Target, a DUF2785 domain-containing protein from Streptococcus oralis: QYGWVHAFAHGADLLTEVVCHPDFPKNRNHEVFDVLGQLFKRITIRFTNDEDWRLARVLYEPILQGKLDQEQVASWVKTIDFPIEEREDFYKFSNFRSCLLEVYIQLDQRNSLQNDLKEAIQSFQY

Starting minibinder, 93 residues: SRREAVARIVEEEIEKLRGVTVMRDVRRVLGNVASRVPKDSEDIRAALDDLFKVMLGLAASILEEPGSFESEEDIVDFIKERLEEALEEIEAQ

The two are predicted to dock like this:
Amino acid sequence: QYGWVHAFAHGADLLTEVVCHPDFPKNRNHEVFDVLGQLFKRITIRFTNDEDWRLARVLYEPILQGKLDQEQVASWVKTIDFPIEEREDFYKFSNFRSCLLEVYIQLDQRNSLQNDLKEAIQSFQY
Amino acid sequence: SRREAVARIVEEEIEKLRGVTVMRDVRRVLGNVASRVPKDSEDIRAALDDLFKVMLGLAASILEEPGSFESEEDIVDFIKERLEEALEEIEAQ
């Protein structure tokens, strides 16, 4: 039976392939951050089906292919803000941090992680 | 004209989505648009750029409510409908 996990995976894969497309205009990379940011700001439950890892690929795969600059991601990480009105809103931080840690690991394993992004992820705190 | 020839390539690739029911084939068709379209005209690149904006919006919509899809075919049908609407708007300009 089809469900959330399968559709989420297809959405993440589509987003990754759009950003990685040879003709995708780099001046629209900010729109990718907008899509991801709105998603993390909306969801107030902890991801339990690897959604954070699937979303991490949207960032690290284009980085590895030279389609997304780590300095842009680092700037986004440093400036993203999560409005917290209820306790459940703290899951937004947890989900985003988990996604960032996967980005960290995937790039570091390939000796591709640059200092700006490394420091931005290490400094990400509530 | 060159612009009309490009529009025909885009329409031809989108028409290949008739009968498609799996995301792998959708992604293959969308990728083919870029490989067939010459990149030596600003009008062509602008049209392709608008298509990419639509595709970003499609991904965002799927991620916003993934539970609303009961099958992979439902996602494919959603994408087809949005792409046809976008093409109609582009052609109307």
């Amino acid at each position: 039976q089809y469900g959330w996990v399968h559709a989420f995976a297809h959405g993440a894969d589509l987003l990754t392939e759009v950003v990685c497309h040879p003709d995708f205009p780099k001046n629209r990379n900010h729109e990718v951050f907008d899509v991801l940011g709105q998603l993390f700001k909306r969801i107030t439950i902890r991801f339990t089906n690897d959604e954070d890892w699937r979303l991490a690929r949207v960032l690290y795969e284009p980085i590895l292919q030279g389609k997304l600059d780590q300095e842009q991601v680092a700037s986004w990480v440093k400036t993203i803000d999560f409005p917290i009105e209820e306790r459940e809103d703290f899951y937004k931080f947890s989900n985003f941090r988990s996604c960032l840690l996967e980005v960290y690991i995937q790039l570091d394993q390939r000796n591709s992680l640059q200092n700006d992004l490394k420091e931005a992820i290490q400094s990400f705190q509530y | 004209s060159r612009r009309e020839a490009v529009a025909r390539i885009v329409e031809e690739e989108i028409e290949k989505l008739r009968g498609v029911t799996v995301m792998r084939d959708v992604r293959r068709v969308l990728g083919n648009v870029a490989s067939r379209v010459p990149k030596d005209s600003e009008d062509i690149r602008a049209a392709l750029d608008d298509l990419f904006k639509v595709m970003l919006g499609l991904a965002a919509s799927i991620l916003e409510e993934p539970g609303s899809f009961e099958s992979e075919e439902d996602i494919v049908d959603f994408i087809k409908e949005r792409l046809e609407e976008a093409l109609e708007e582009i052609e109307a300009q």

The site is mostly helical. It runs from target Tyr2, Trp4 and Phe8, past Gly11, Leu14 and Leu15, to a loop bearing His21, Asp23, Phe24 and Pro25, and takes in a stretch from Arg28 to Arg42. The binder lays helix 3 along this surface, flanked by helices 2 and 4.

Nothing here was measured: structures and changes in binding are all computed predictions. Each trial makes substitutions in the baseline, the best binder so far.

Q: The first trial makes L48E and A60S in helix 3. Leu48 grazes target Asp23, and Ala60 rests against target Val35. Is the variant predicted to bind more tightly than the baseline?

A: No, less tightly. Glu48 brings a negative charge near target Asp23, and Ser60 keeps only slight contact with Val35. Either charge repulsion or a hydroxyl beside a nonpolar patch could be the cost.

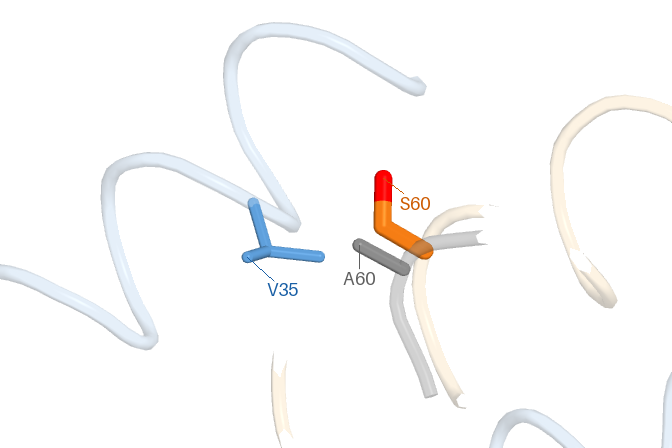
A60S beside target Val35, with the old side chain gray, the new one orange and target residues blue. Throughout, dashed lines are the polar contacts of just the one model drawn; only those that persist from model to model count as bonds in the text.

Q: Consider K53Q and L63F. Lys53 brushes target Arg28 and Glu31, while Leu63 sits among target Phe8, Gly11, Leu39 and Leu55. Which direction does predicted binding move?

A: Downward. Gln53 only skims Arg28. Phe63 keeps leucine's partners and adds target Leu15 and Val35, but binder Ile62 loses target Gly11. The rigid ring may displace its neighbors, though K53Q could contribute too.

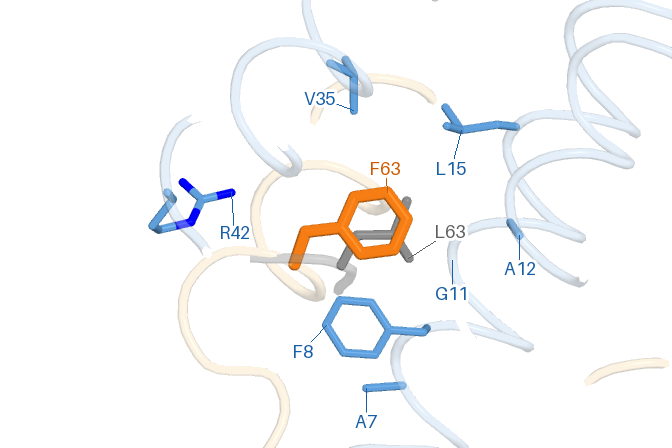
L63F among target Phe8, Gly11, Leu15 and Val35.

Q: Ile62 covers target Gly11, and Glu64 lies against target Arg42. Would you expect I62A with E64D to make a better or a worse binder?

A: A far worse one, by prediction, with no reliable placement on the target. Glycine has no side chain, so its partner must supply the bulk, and alanine may be too small. The shorter Asp64 might also fall short of Arg42.

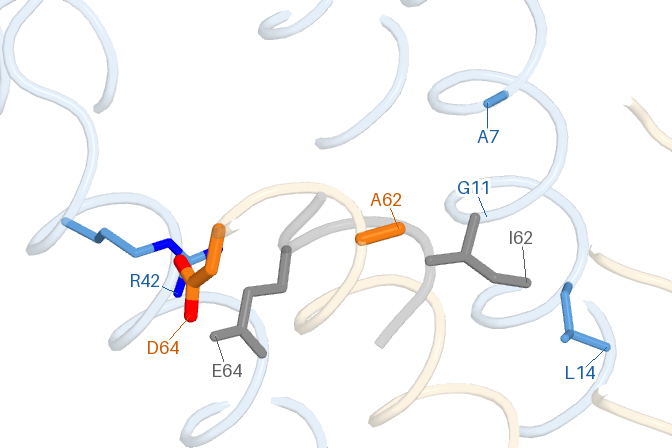
I62A and E64D laid onto the baseline pose near target Gly11 and Arg42.

Q: Ala59 nestles against target Leu14 and Leu15, and Glu72 in helix 4 touches target Tyr2 and His10. Would A59M with E72V strengthen the modelled grip?

A: No, it weakens it greatly, and the binder finds no dependable position. Methionine may be too long for the space alanine fills, although Val72 cannot be excluded as a cause.

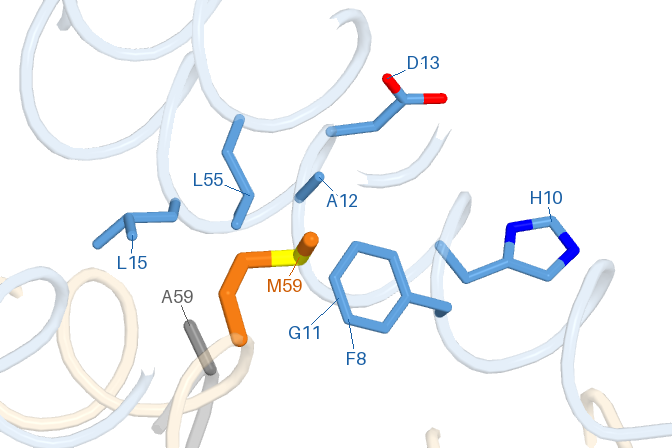
A59M laid onto the baseline pose near target Gly11 and Leu15.

Q: At the same positions, try A59T, facing the two target leucines, and E72M, facing target Tyr2 and His10. Is tighter binding predicted?

A: No, it is about as tight, and the baseline stays. Thr59 retains both leucines, while Met72 keeps His10 and leaves Tyr2. Position 59 apparently has room for a little more than alanine, and position 72 can manage without a charge.

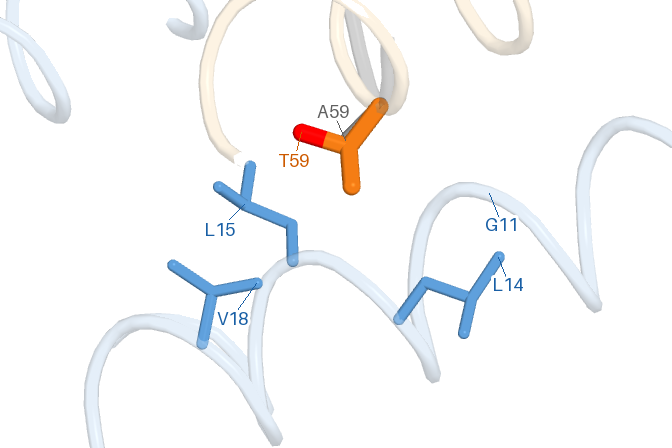
A59T beside target Leu14 and Leu15.

Q: Phe52 lies against target His21, Asp23, Phe24 and Pro25, and Glu72 against target Tyr2 and His10. Where does predicted binding go with F52W and E72H?

A: Downward. Trp52 keeps its partners and adds target Val18, and His72 gains a hydrogen bond to His10. The contacts do not explain the decline, a reminder that touching more need not mean fitting better.

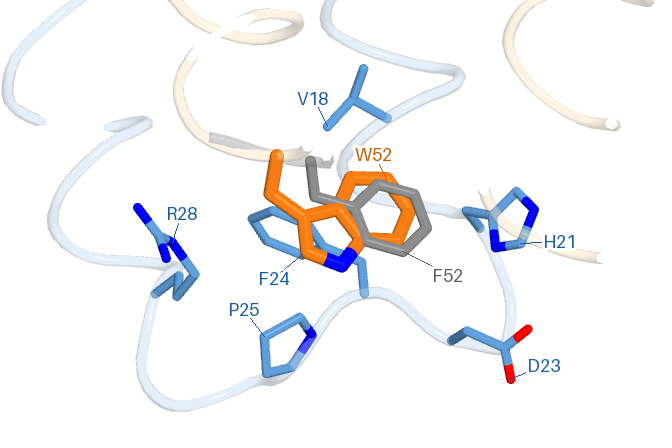
F52W among target Val18, His21, Asp23, Phe24 and Pro25.

Q: Lys53 lightly touches target Arg28 and Glu31, and Pro66, in the loop after helix 3, meets target Trp4, Ala7 and Phe8. How would you assess K53E with P66A: a better or a worse binder?

A: A worse binder, the prediction says. Glu53 forms a salt bridge with Arg28 but also approaches the like charge of Glu31. Ala66 keeps proline's partners, yet offers the aromatic rings less surface and may loosen the loop.

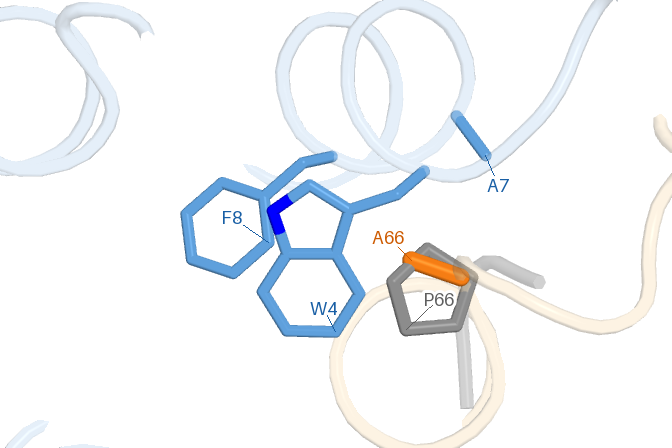
P66A beside target Trp4, Ala7 and Phe8.

Q: Take F52L and L63P. Phe52 meets the target loop around Phe24, and Leu63 the nonpolar patch around target Phe8 and Leu39. Is the grip expected to strengthen?

A: No, the predicted grip weakens sharply, and no trustworthy complex emerges. Proline lacks the backbone hydrogen that a helix needs and may distort the end of helix 3. Leu52 also gives up a broad aromatic face.

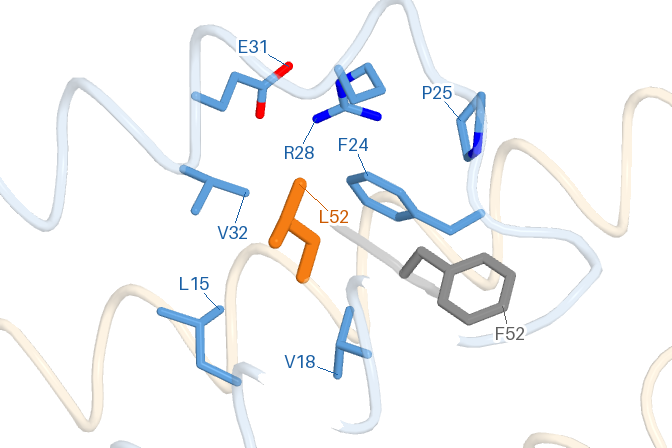
F52L near target Val18, Phe24 and Pro25.

Q: E72Q and I79V both fall in helix 4. Glu72 touches target Tyr2 and His10, while Ile79 has no lasting contact with the target. Does the modelled variant bind more tightly?

A: No, less tightly. Gln72 holds His10 and loses Tyr2, and Val79 stays clear of the target. Met72 also lost both Tyr2 and the charge in a variant that held level, so the contacts offer no clear reason.

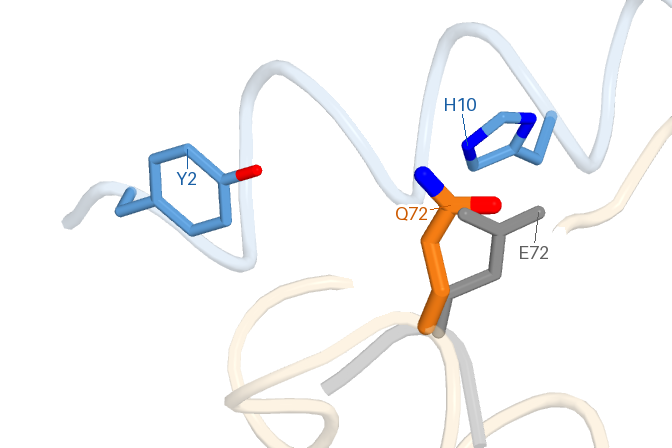
E72Q near target Tyr2 and His10.

Q: Asp25 in helix 2 makes no regular contact with the target, and Asp49 in helix 3 just reaches target Pro25 and Arg28. Which way do D25A and D49S move predicted binding?

A: Upward, and both substitutions enter the baseline. Ser49 hydrogen bonds with Arg28, including through a backbone group. Ala25 remains off the interface, but binder Val22 now meets target His10, and binder Met23 moves to target Asp13 and Glu17. The new hydrogen bonds may help, as may alanine's preference for helices; the trial cannot separate them.

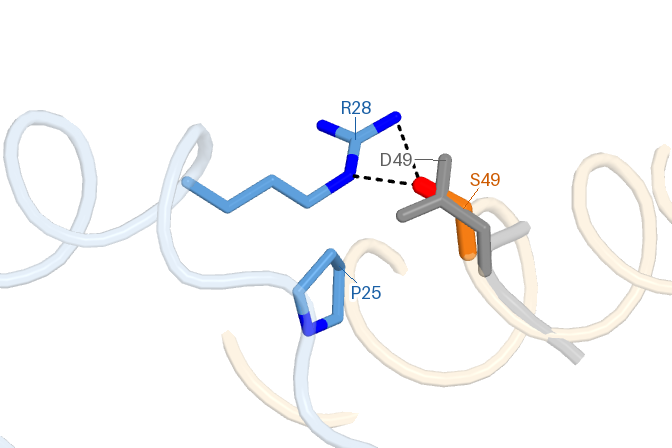
D49S beside target Pro25 and Arg28.

Q: Ala59 faces target Leu14 and Leu15, and Ile62 covers target Gly11. Do A59E and I62T give a better or a worse predicted binder?

A: A much worse one, for which no convincing pose appears. Glu59 would push a long, charged side chain against leucines, and Thr62 is smaller and more polar than isoleucine. Both plausibly clash with the chemistry of this nonpolar surface.

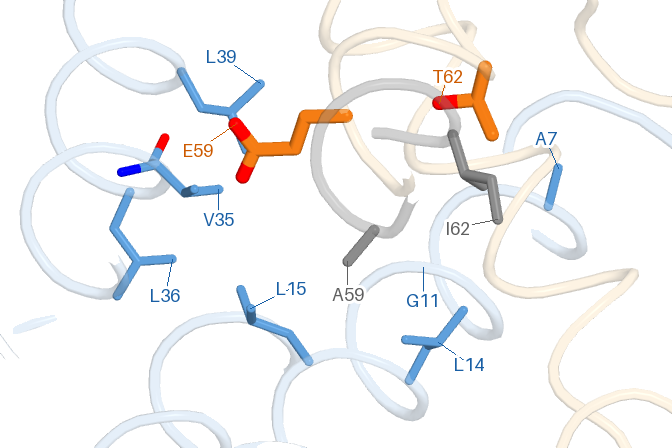
A59E and I62T laid onto the baseline pose near target Gly11, Leu14 and Leu15.

Q: Leu56 leans on target Val18 and Phe24, and Leu63 on target Phe8, Gly11, Leu39 and Leu55. Would L56I with L63M strengthen the computed grip?

A: No, it stays roughly where it was, and neither is kept. Ile56 retains Phe24 and trades Val18 for target Leu15 and Val32. Met63 trades Leu55 for target Ala12. Nonpolar side chains of similar size seem able to settle into these spaces in more than one way.

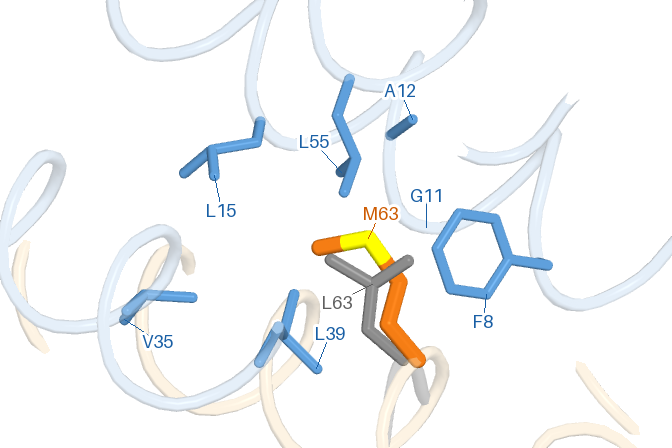
L63M among target Phe8, Gly11, Ala12 and Leu39.

Q: Now pair P66A with I75V. Pro66 meets target Trp4, Ala7 and Phe8, and Ile75 meets target Tyr2, Ala7 and His10. Is this variant predicted to bind more tightly?

A: No, far less tightly. Ala66 again keeps its partners, but Val75 loses Tyr2 and His10 and hardly reaches Ala7. Isoleucine's extra carbon may matter here, though P66A has now appeared in two declining variants and may share the cost.

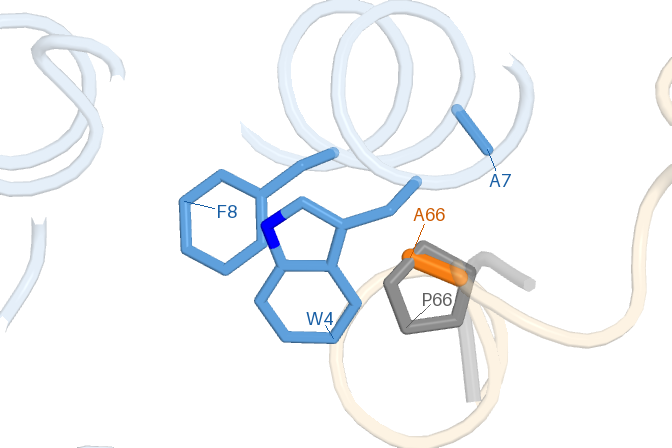
P66A next to target Trp4, Ala7 and Phe8.

Q: In the current baseline, Lys53 lies along target Arg28 and Glu72 against target Tyr2. In which direction do K53V and E72F take predicted binding?

A: Steeply downward. Neither new side chain keeps hold of the target, and the binder shifts, with its Leu30 losing target Val18 and His21. Short, branched valine and rigid phenylalanine may be poor stand-ins for long, flexible side chains at these edges.

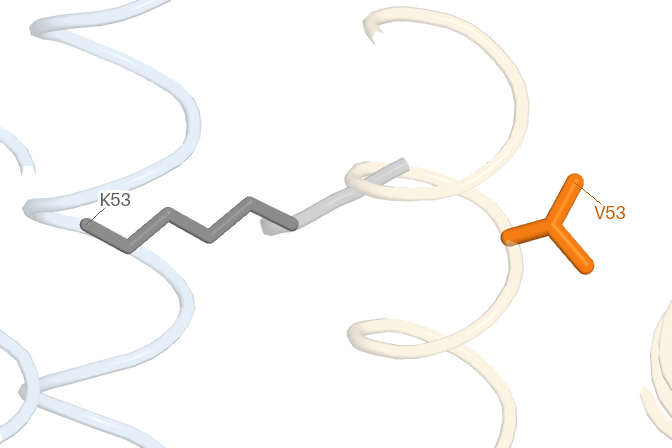
The K53V site, with the old binder laid onto the new pose and no target residue near enough to draw.

Q: A5I and I14V change helix 1, where neither Ala5 nor Ile14 stays in contact with the target. Should we expect a better or a worse binder?

A: A better binder, by prediction, and both substitutions join the baseline. Neither new residue engages the target, and binder Glu64 even loses target Arg42. The contacts do not explain the gain; altered packing within the binder is one possibility.

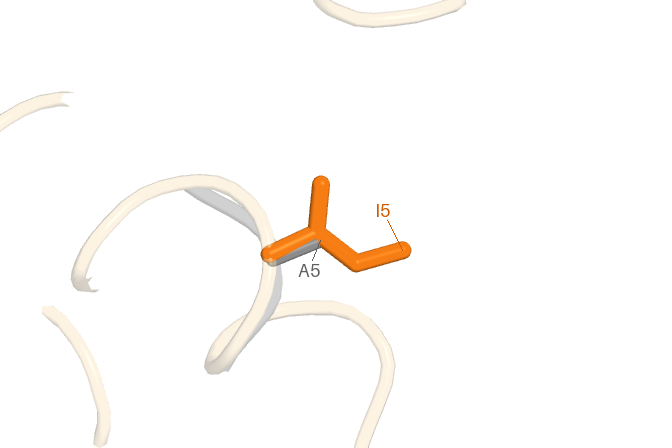
A5I, with no target residue near enough to draw.

Q: Phe52 rests on target His21, Asp23, Phe24 and Pro25, and Leu63 on target Phe8, Gly11, Ala12, Leu39 and Leu55. Would F52R with L63A tighten the predicted grip?

A: No, it weakens it severely, leaving the binder's placement uncertain. Alanine would leave much of the nonpolar pocket empty, and arginine replaces an aromatic ring with a flexible, charged chain. Two broad contacts probably suffer at once.

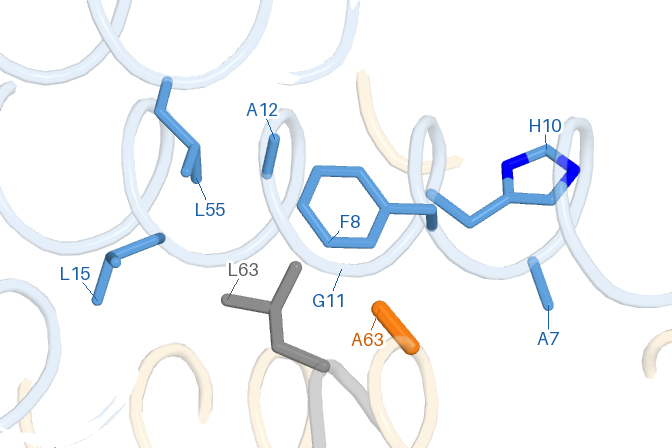
L63A laid onto the baseline pose near target Phe8, Gly11 and Leu55.

Q: Ser49 hydrogen bonds to target Arg28, and Asp50 forms a salt bridge with it. With S49D and D50S, is binding predicted to be tighter?

A: No, it is about as tight, so the baseline stands. Asp49 takes over the salt bridge, and Ser50 lets go of the target. Arg28 seems able to accept an acidic partner from either position.

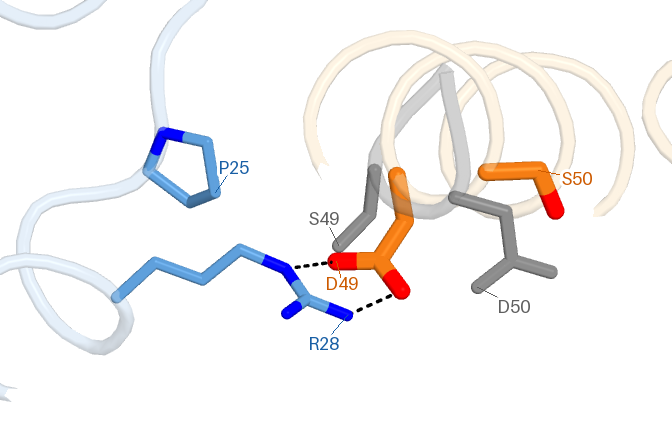
S49D and D50S near target Pro25 and Arg28.

The best design carries A5I, I14V, D25A and D49S. It is predicted to bind better than the start, with a confidently modelled interface.

Final sequence: SRREIVARIVEEEVEKLRGVTVMRAVRRVLGNVASRVPKDSEDIRAALSDLFKVMLGLAASILEEPGSFESEEDIVDFIKERLEEALEEIEAQ

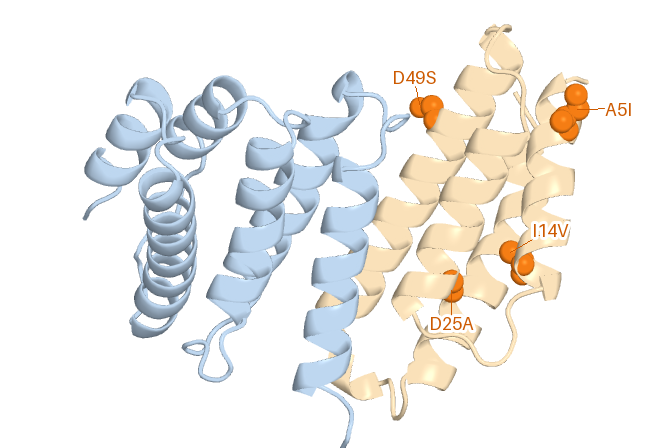
The final complex, with the target pale blue, the binder pale orange and side chains that differ from the start as orange spheres.

What does this target want from a binder? Because substitutions came in pairs, the lessons for single positions are inferences. The predictions favor a closely fitted nonpolar face on helix 3: Phe52 against the target loop around Phe24, leucine or isoleucine at 56, small alanine or threonine at 59, and Ala60 against target Val35. They also favor Ile62 over target Gly11, and leucine or methionine at 63 by target Phe8 and Leu39.

Around that face, they favor keeping Pro66 and Ile75 near target Ala7, and a long, flexible residue such as glutamate or methionine at 72, though glutamine did not fare as well. Target Arg28 suits serine and aspartate at binder positions 49 and 50, with Lys53 alongside. The best design also retains salt bridges from binder Arg27 to target Glu17 and from binder Lys39 to target Asp23, neither tested directly.

The predictions argue against long or charged residues at 59, smaller ones at 62 or 75, replacing Phe52, and alanine, proline or phenylalanine at 63. They also discourage new acids beside target Asp23 or Glu31. Positions away from the interface deserve attention, since most of the retained substitutions lie there.